A nanobody against a bacterial peptidyl-prolyl cis-trans isomerase

A methionine, whose flexible, sulfur-bearing side chain can mould itself to a neighbour, sits in one strand of this bacterial peptidyl-prolyl cis-trans isomerase. Here a nanobody is mutated against the enzyme, each mutant being made from and compared with the parent, the best design so far. All structures and binding effects are predictions from modelled interfaces, not measurements.

Target: MTQSVQPDSLVTLHYRIALENGQPLISTFEGTPATLQMGAGELLPSLERMLAGLPVGTHQQFTLAPEDAFGPYNPELVEHVKREHMPEEEIEAMTIMEFGAPDGTRYSGLVREINDAFAVVDFNHPLAGKTIRFEVDIIGVV

Starting nanobody: QVQLVESGGGLVQAEGSLRLSCLVSGDVKIYWQMGWYRQAPGKQREFVARILIDGSTYYADSVRGRFTISKDNSKKTLYLQMGSLQPEDTAVYYCRLVSRGSYWGQGTQVTVSS

Predicted starting complex, target first:
Amino acid sequence: MTQSVQPDSLVTLHYRIALENGQPLISTFEGTPATLQMGAGELLPSLERMLAGLPVGTHQQFTLAPEDAFGPYNPELVEHVKREHMPEEEIEAMTIMEFGAPDGTRYSGLVREINDAFAVVDFNHPLAGKTIRFEVDIIGVV
Amino acid sequence: QVQLVESGGGLVQAEGSLRLSCLVSGDVKIYWQMGWYRQAPGKQREFVARILIDGSTYYADSVRGRFTISKDNSKKTLYLQMGSLQPEDTAVYYCRLVSRGSYWGQGTQVTVSS
């Protein structure tokens, strides 16, 4: 009986995530297929939704606007962070740094500008605002 | 684990050229940036060049115009094309990858003779 992806399926697939120009950011096609537990958060929810209902043997491409991929770019996530609150003493512009919240949560920010008082840090996901190509090849569903 | 392996270093005369390579292996799903750093004897490690996930590139002032960073995602390889090399470029060059942490290679020696 041909199987299709269900909300609790264990899916064996090849997939590729690429920029709009087709250049791959992540691809399994050059090696071993991935195994994905639906509902476990291993893939963005929006990308998981594209898999829902796909039968074994499906090979398909999706083009996702930022809203359906890594989210829109949000200018309000660009913040001024006092130099004393930066995670490291040596700060370089156009580098990504990890920040820690008091509750132990870790998150990343791109340092766009630095002056004597503060750094301008962009806390958007690095792919926020980007249109993404998502290619899948469904090999197995259990 | 992520492993970074540099190659392409060596001895070169001043004004010469070298191309460094950094092969990425292991279970890296998404990375935000890769770059090259260098450390000359008795000096602190310093930034050389950086490429972000969106393809944007940045260079230290001392190498701008002489060095070019690039990557080939299909080969999982980062490159540093070094031109117009000078003795002050002599250092161990390190590849760095930033994803859910920072990963460093073991380094490759570049020696520029006068």

Numbering is sequential along each chain, not an antibody scheme. Mutated residues always belong to the binder, and the residues they touch to the target.

The first mutant is Lys29→Val/Gln33→Met/Arg50→Val/Tyr58→Ile, spanning CDR1 and CDR2. The starting design has no reliable placement on the target, so the old contacts are unknown. The predicted bond with the target is weaker than in the parent. The mutant also fails to settle, leaving no contacts to explain why.

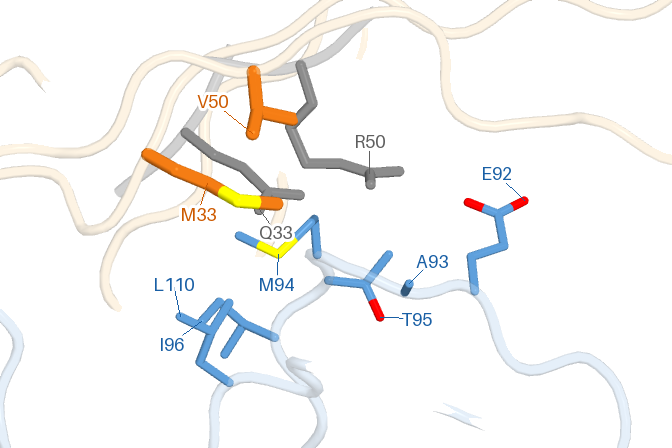
Gln33→Met and Arg50→Val near target Glu92 to Ile96 and Leu110, with old side chains gray, new ones orange and target residues blue. Here and below, any dashes link polar atoms that lie close in one sampled model; the description keeps to bonds found in a majority of the models.

Arg50→Ser/Ile53→Lys changes two CDR2 residues, again without known partners. The binder's modelled hold is weaker. Its position remains uncertain, and the cause is unclear.

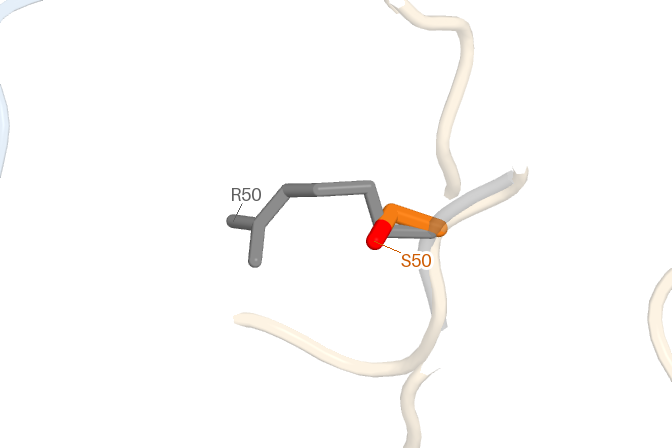
Arg50→Ser, with the old binder laid onto the new pose and no target residue close enough to draw.

Gly55→Tyr/Arg96→Lys alters CDR2 and CDR3 of the same unplaced parent. Predicted affinity climbs sharply, and this becomes the parent. The binder now has a defined position, with Tyr55 resting against Gln23 and hydrogen-bonding to the Pro24 backbone, while binder Lys96 finds no lasting partner. A large ring with a polar tip could supply an anchor that glycine cannot, though the two mutations are not separated.

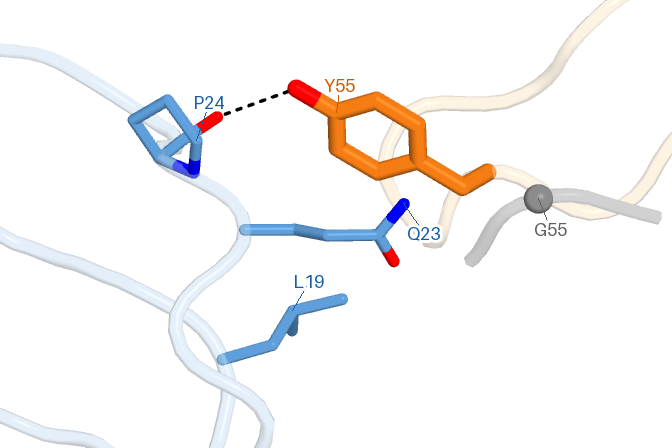
Gly55→Tyr beside target Leu19, Gln23 and Pro24.

Next comes Lys29→Tyr/Trp32→Lys/Arg50→Ile/Asp54→Trp. Binder Trp32 lies against His125 and Pro126, and Arg50 forms a salt bridge with Glu92 and hydrogen bonds along Ala93 to Thr95. Lys29 grazes Ile26, and Asp54 grazes Leu19, Leu127 and Lys130. Scoring places the mutant far below the parent. The binder loses its defined position, plausibly because aromatic packing and a polar network are removed together.

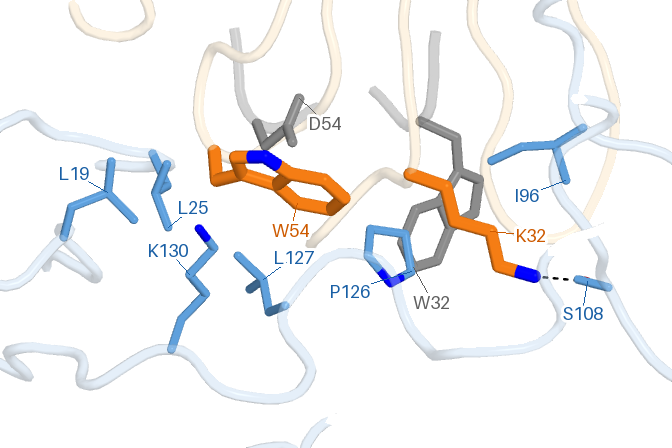
Trp32→Lys and Asp54→Trp among target residues including Leu19, Pro126, Leu127 and Lys130.

Tyr55→Thr replaces only the ring that meets Gln23 and the Pro24 backbone. The change is predicted to destabilize the complex severely, and no dependable placement remains. Threonine keeps a hydroxyl but probably cannot reach as far, and it offers much less surface.

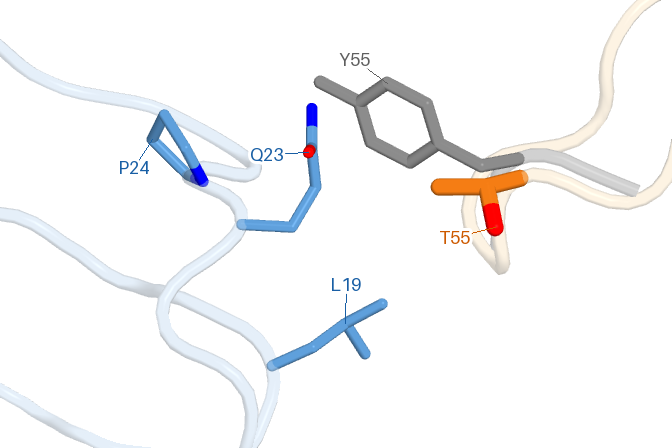
Tyr55→Thr beside target Leu19, Gln23 and Pro24.

Gln33→Asn shortens a CDR1 side chain that touches Thr95 and hydrogen-bonds to the Ile96 backbone. The predicted bond with the target is stronger, and the mutation is carried forward. Asn33 preserves both contacts and adds packing against Ile96, suggesting that the shorter amide sits more snugly on this strand.

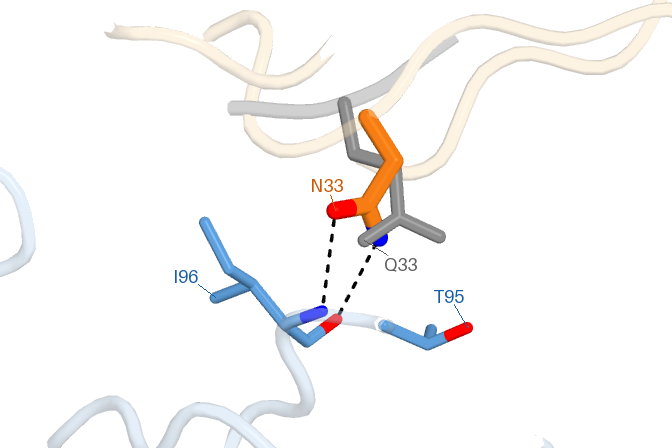
Gln33→Asn beside target Thr95 and Ile96.

In Tyr55→Ile/Arg100→Leu, the outgoing tyrosine contacts Leu19, Gln23 and the Pro24 backbone, while Arg100 in CDR3 sits near the like-charged Arg106. The modelled hold is far weaker. No clear binding position survives. Any relief of repulsion seems too small to offset losing the ring and its hydrogen bond.

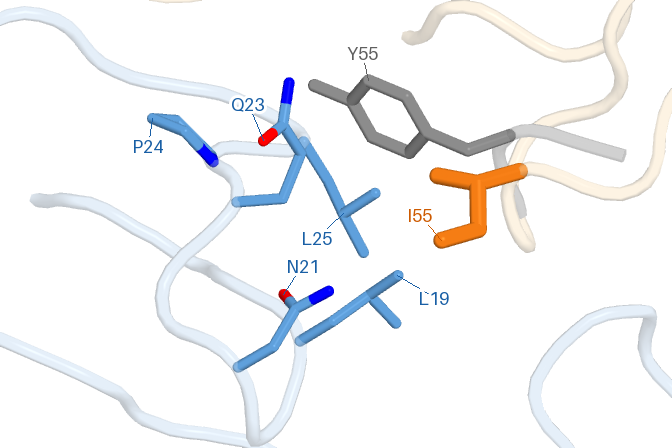
Tyr55→Ile near target Leu19, Asn21, Gln23, Pro24 and Leu25.

Leu52→Phe/Tyr55→Asn/Tyr58→Phe/Arg100→Ser changes the same two positions along with Leu52, which leans on Ile96, and Tyr58, which leans on Met94. Predicted affinity falls steeply. The binder is again unplaced, consistent with a need for Tyr55, although the other mutations may contribute.

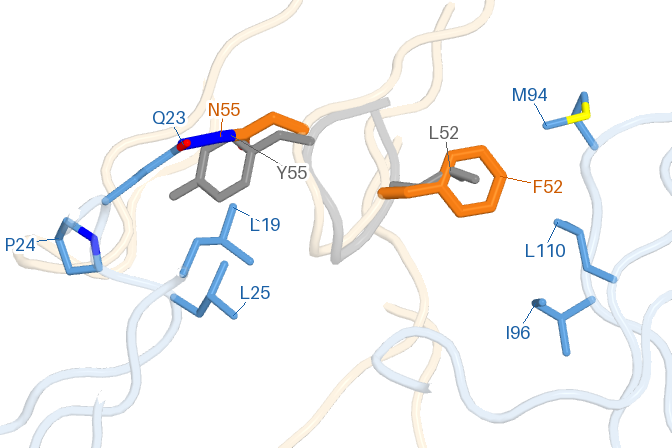
Leu52→Phe and Tyr55→Asn among target residues including Gln23, Pro24, Met94 and Ile96.

Lys29→Trp/Tyr31→Phe/Asn33→Gln/Ile53→Val follows. In the parent, Lys29 and Tyr31 have no consistent partners, Asn33 engages Thr95 and Ile96, and Ile53 touches Pro126. Scoring places this mutant above the parent, which it replaces. Trp29 now covers Ile26 and Leu43, Phe31 brushes Leu25, Val53 meets Leu127, and the restored Gln33 hydrogen-bonds to Thr95 and the Ile96 backbone. Binder Ile30 gains Leu25 and Ile26, while binder Trp32 trades Ile96, Glu98 and Ser108 for Leu127. Greater burial of nonpolar surface is a likely reason, but no single mutation can take the credit.

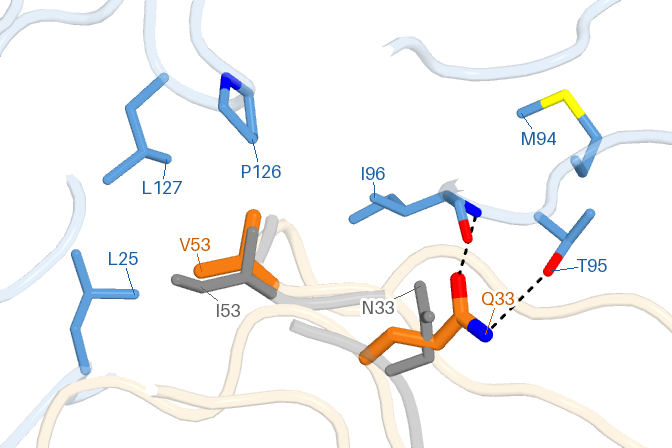
Asn33→Gln and Ile53→Val near target Leu25, Met94, Thr95, Ile96, Pro126 and Leu127.

Arg50→His/Leu52→Pro/Asp54→Val/Tyr58→Asp rewrites much of CDR2. Arg50 bonds to the Ala93 and Met94 backbone and touches Thr95, and Tyr58 rests on Met94. Leu52 lightly contacts Met94 and Leu110, as Asp54 does Leu19 and Lys130. The set is predicted to destabilize the complex greatly, leaving the binder's position uncertain. Histidine may lack the reach, proline may distort the loop, and aspartate is a poor match for methionine.

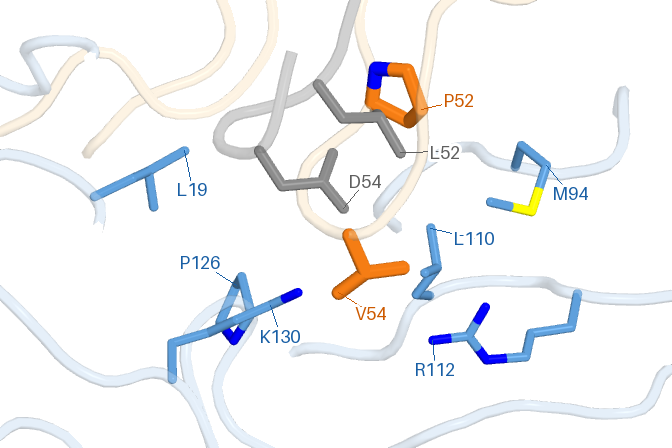
Asp54→Val and Leu52→Pro, laid onto the earlier design's pose, near target residues including Leu19, Met94, Leu110 and Lys130.

Gln33→Lys/Tyr58→Arg puts positive charges in place of the amide that bonds to Thr95 and Ile96 and the ring on Met94. The predicted bond with the target is much weaker. The binder docks differently, with Lys33 forming a salt bridge to Glu79 and Arg58 lacking a regular partner. The new ion pair apparently cannot replace the original fit.

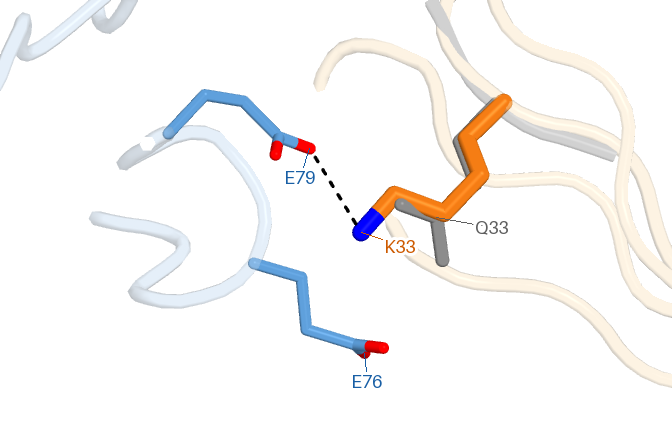
Gln33→Lys near target Glu76 and Glu79, with the old binder laid onto the new pose.

Tyr58→Leu alone exchanges the ring on Met94 for an aliphatic side chain. The modelled hold is weaker. Leu58 still touches Met94 and even adds Ala93, so the contacts alone do not explain the loss. A flat aromatic face may simply suit methionine better.

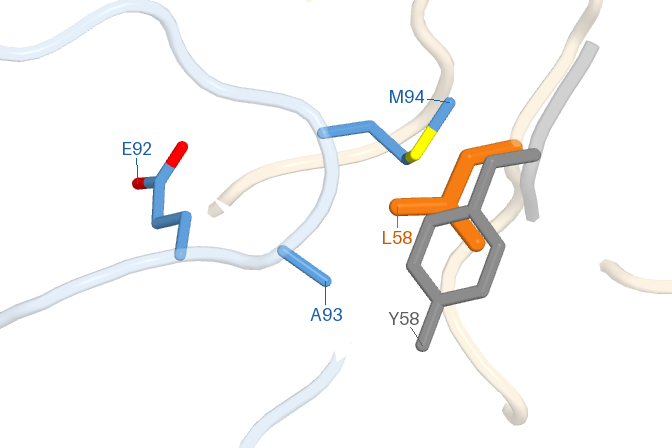
Tyr58→Leu beside target Glu92, Ala93 and Met94.

Tyr55→Met/Tyr58→Phe replaces both CDR2 tyrosines, the first engaging Leu19, Gln23 and Pro24, the second Met94. Predicted affinity drops a long way. Phe58 retains Met94, whereas Met55 keeps only Gln23. Losing the Leu19 contact and the backbone hydrogen bond is the likelier cause, though a role for the Tyr58 hydroxyl is not excluded.

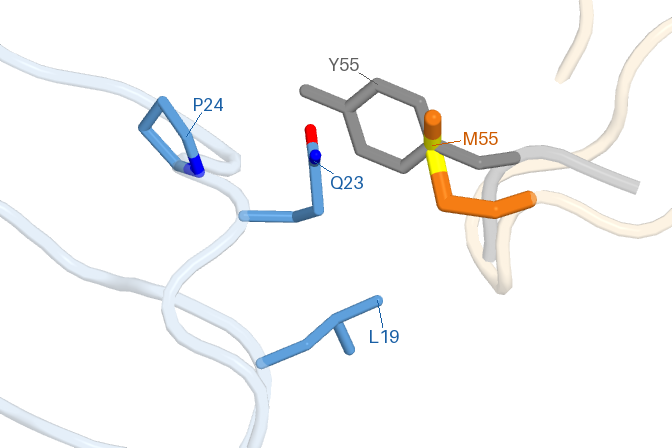
Tyr55→Met beside target Leu19, Gln23 and Pro24.

Val28→Thr/Ser102→Thr changes a CDR1 residue that just reaches Ile26 and a CDR3 residue with no persistent contact. Scoring places the mutant above the parent, and both threonines are kept. Their contacts are the same as before and do not account for the gain.

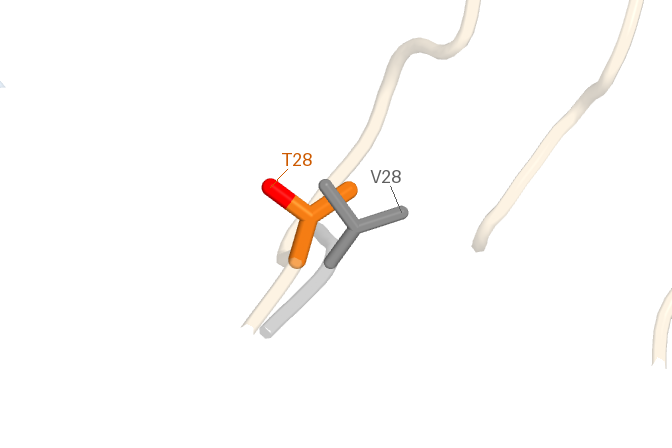
Val28→Thr, with no target residue close enough to draw.

In Ile30→Asn/Leu52→Ile/Tyr58→Leu/Val98→Ala, the outgoing Ile30 sits against Leu25 and Ile26, Tyr58 rests on Met94, Leu52 skims Met94, and Val98 has no steady partner. The mutations are predicted to destabilize the complex heavily, and the binder no longer settles. A polar amide on the nonpolar patch probably adds to the cost already seen for Leu58.

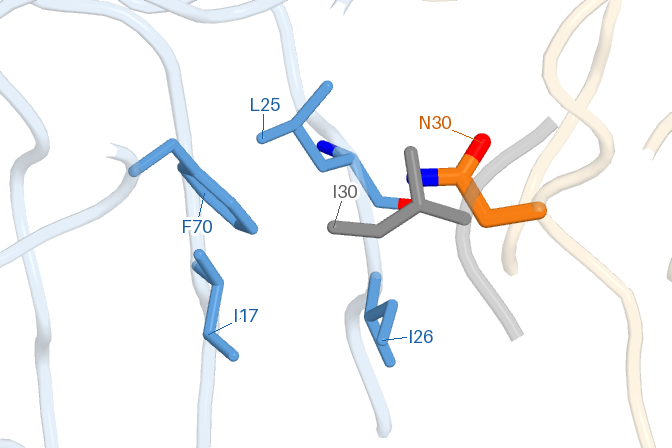
Ile30→Asn near target Ile17, Leu25, Ile26 and Phe70.

Trp32→Ala/Arg50→Ser/Tyr58→Ile/Arg100→Lys shrinks four side chains. Trp32 spans His125 to Leu127, Arg50 pairs with Glu92 and lies along Met94 and Thr95, Tyr58 touches Met94, and Arg100 grazes Glu42. The predicted bond with the target is far weaker. Ser50 bonds to the Met94 backbone and Ile58 keeps Met94, but Ala32 and Lys100 make no lasting contact. Elsewhere, binder Trp29 loses Ile26, Gln33 its bond to Thr95, and Tyr55 its contact with Leu19. New contacts, including a salt bridge from binder Asp54 to Lys130, seemingly cannot compensate.

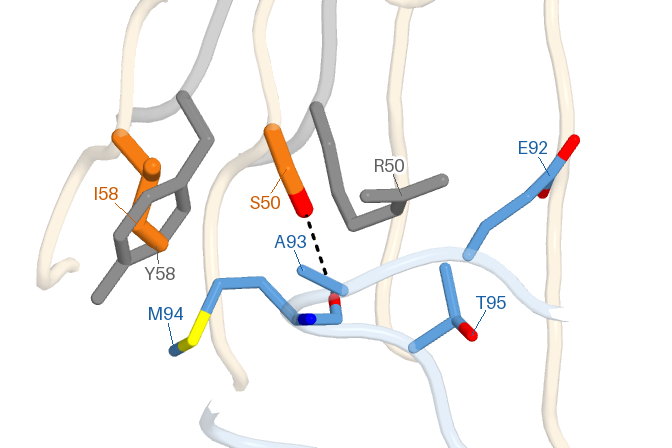
Arg50→Ser and Tyr58→Ile beside target Glu92, Ala93, Met94 and Thr95.

The best design overall is the Val28→Thr/Ser102→Thr mutant, which also carries Lys29→Trp, Tyr31→Phe, Ile53→Val, Gly55→Tyr and Arg96→Lys. It is predicted to bind far better than the start, with a confidently modelled interface.

Final nanobody: QVQLVESGGGLVQAEGSLRLSCLVSGDTWIFWQMGWYRQAPGKQREFVARILVDYSTYYADSVRGRFTISKDNSKKTLYLQMGSLQPEDTAVYYCKLVSRGTYWGQGTQVTVSS

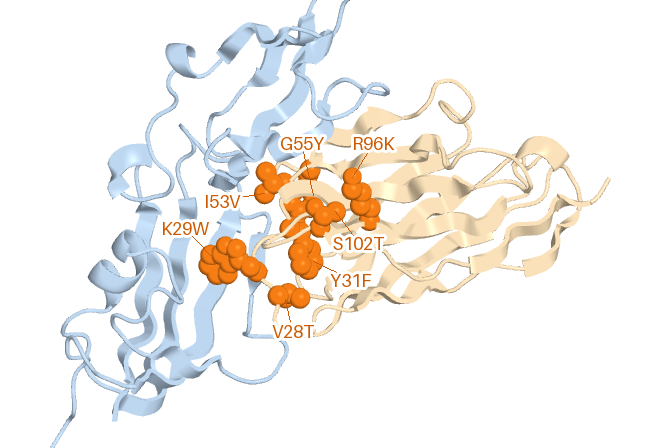
The final complex, with the target pale blue, the binder pale orange and side chains that differ from the start as orange spheres.

The predictions favor a binder that works mainly through CDR1 and CDR2. The clearest preferences, each tested alone, are for tyrosine at binder position 55, lying against target Leu19 and Gln23 and bonding to the Pro24 backbone, and for tyrosine over leucine at 58, on target Met94. Evidence from combined mutations supports nonpolar bulk at binder Trp29 and Ile30 for target Ile17, Leu25, Ile26 and Leu43, and at binder Trp32 and Val53 for the target's His125 to Leu127 loop.

Along target Glu92 to Ile96, the models favor the long, charged binder Arg50 and a neutral amide at 33, where asparagine wins in one background and glutamine serves in the final design. Binder framework residues complete the interface, with Phe47 on target Glu92, Asn73 on Pro24 and Leu25, and Ser74 on Glu30. The predictions argue against replacing Tyr55, shortening Trp32 or Arg50, making position 30 polar, or placing charges at 33 and 58, though most of these changes appear only in combination.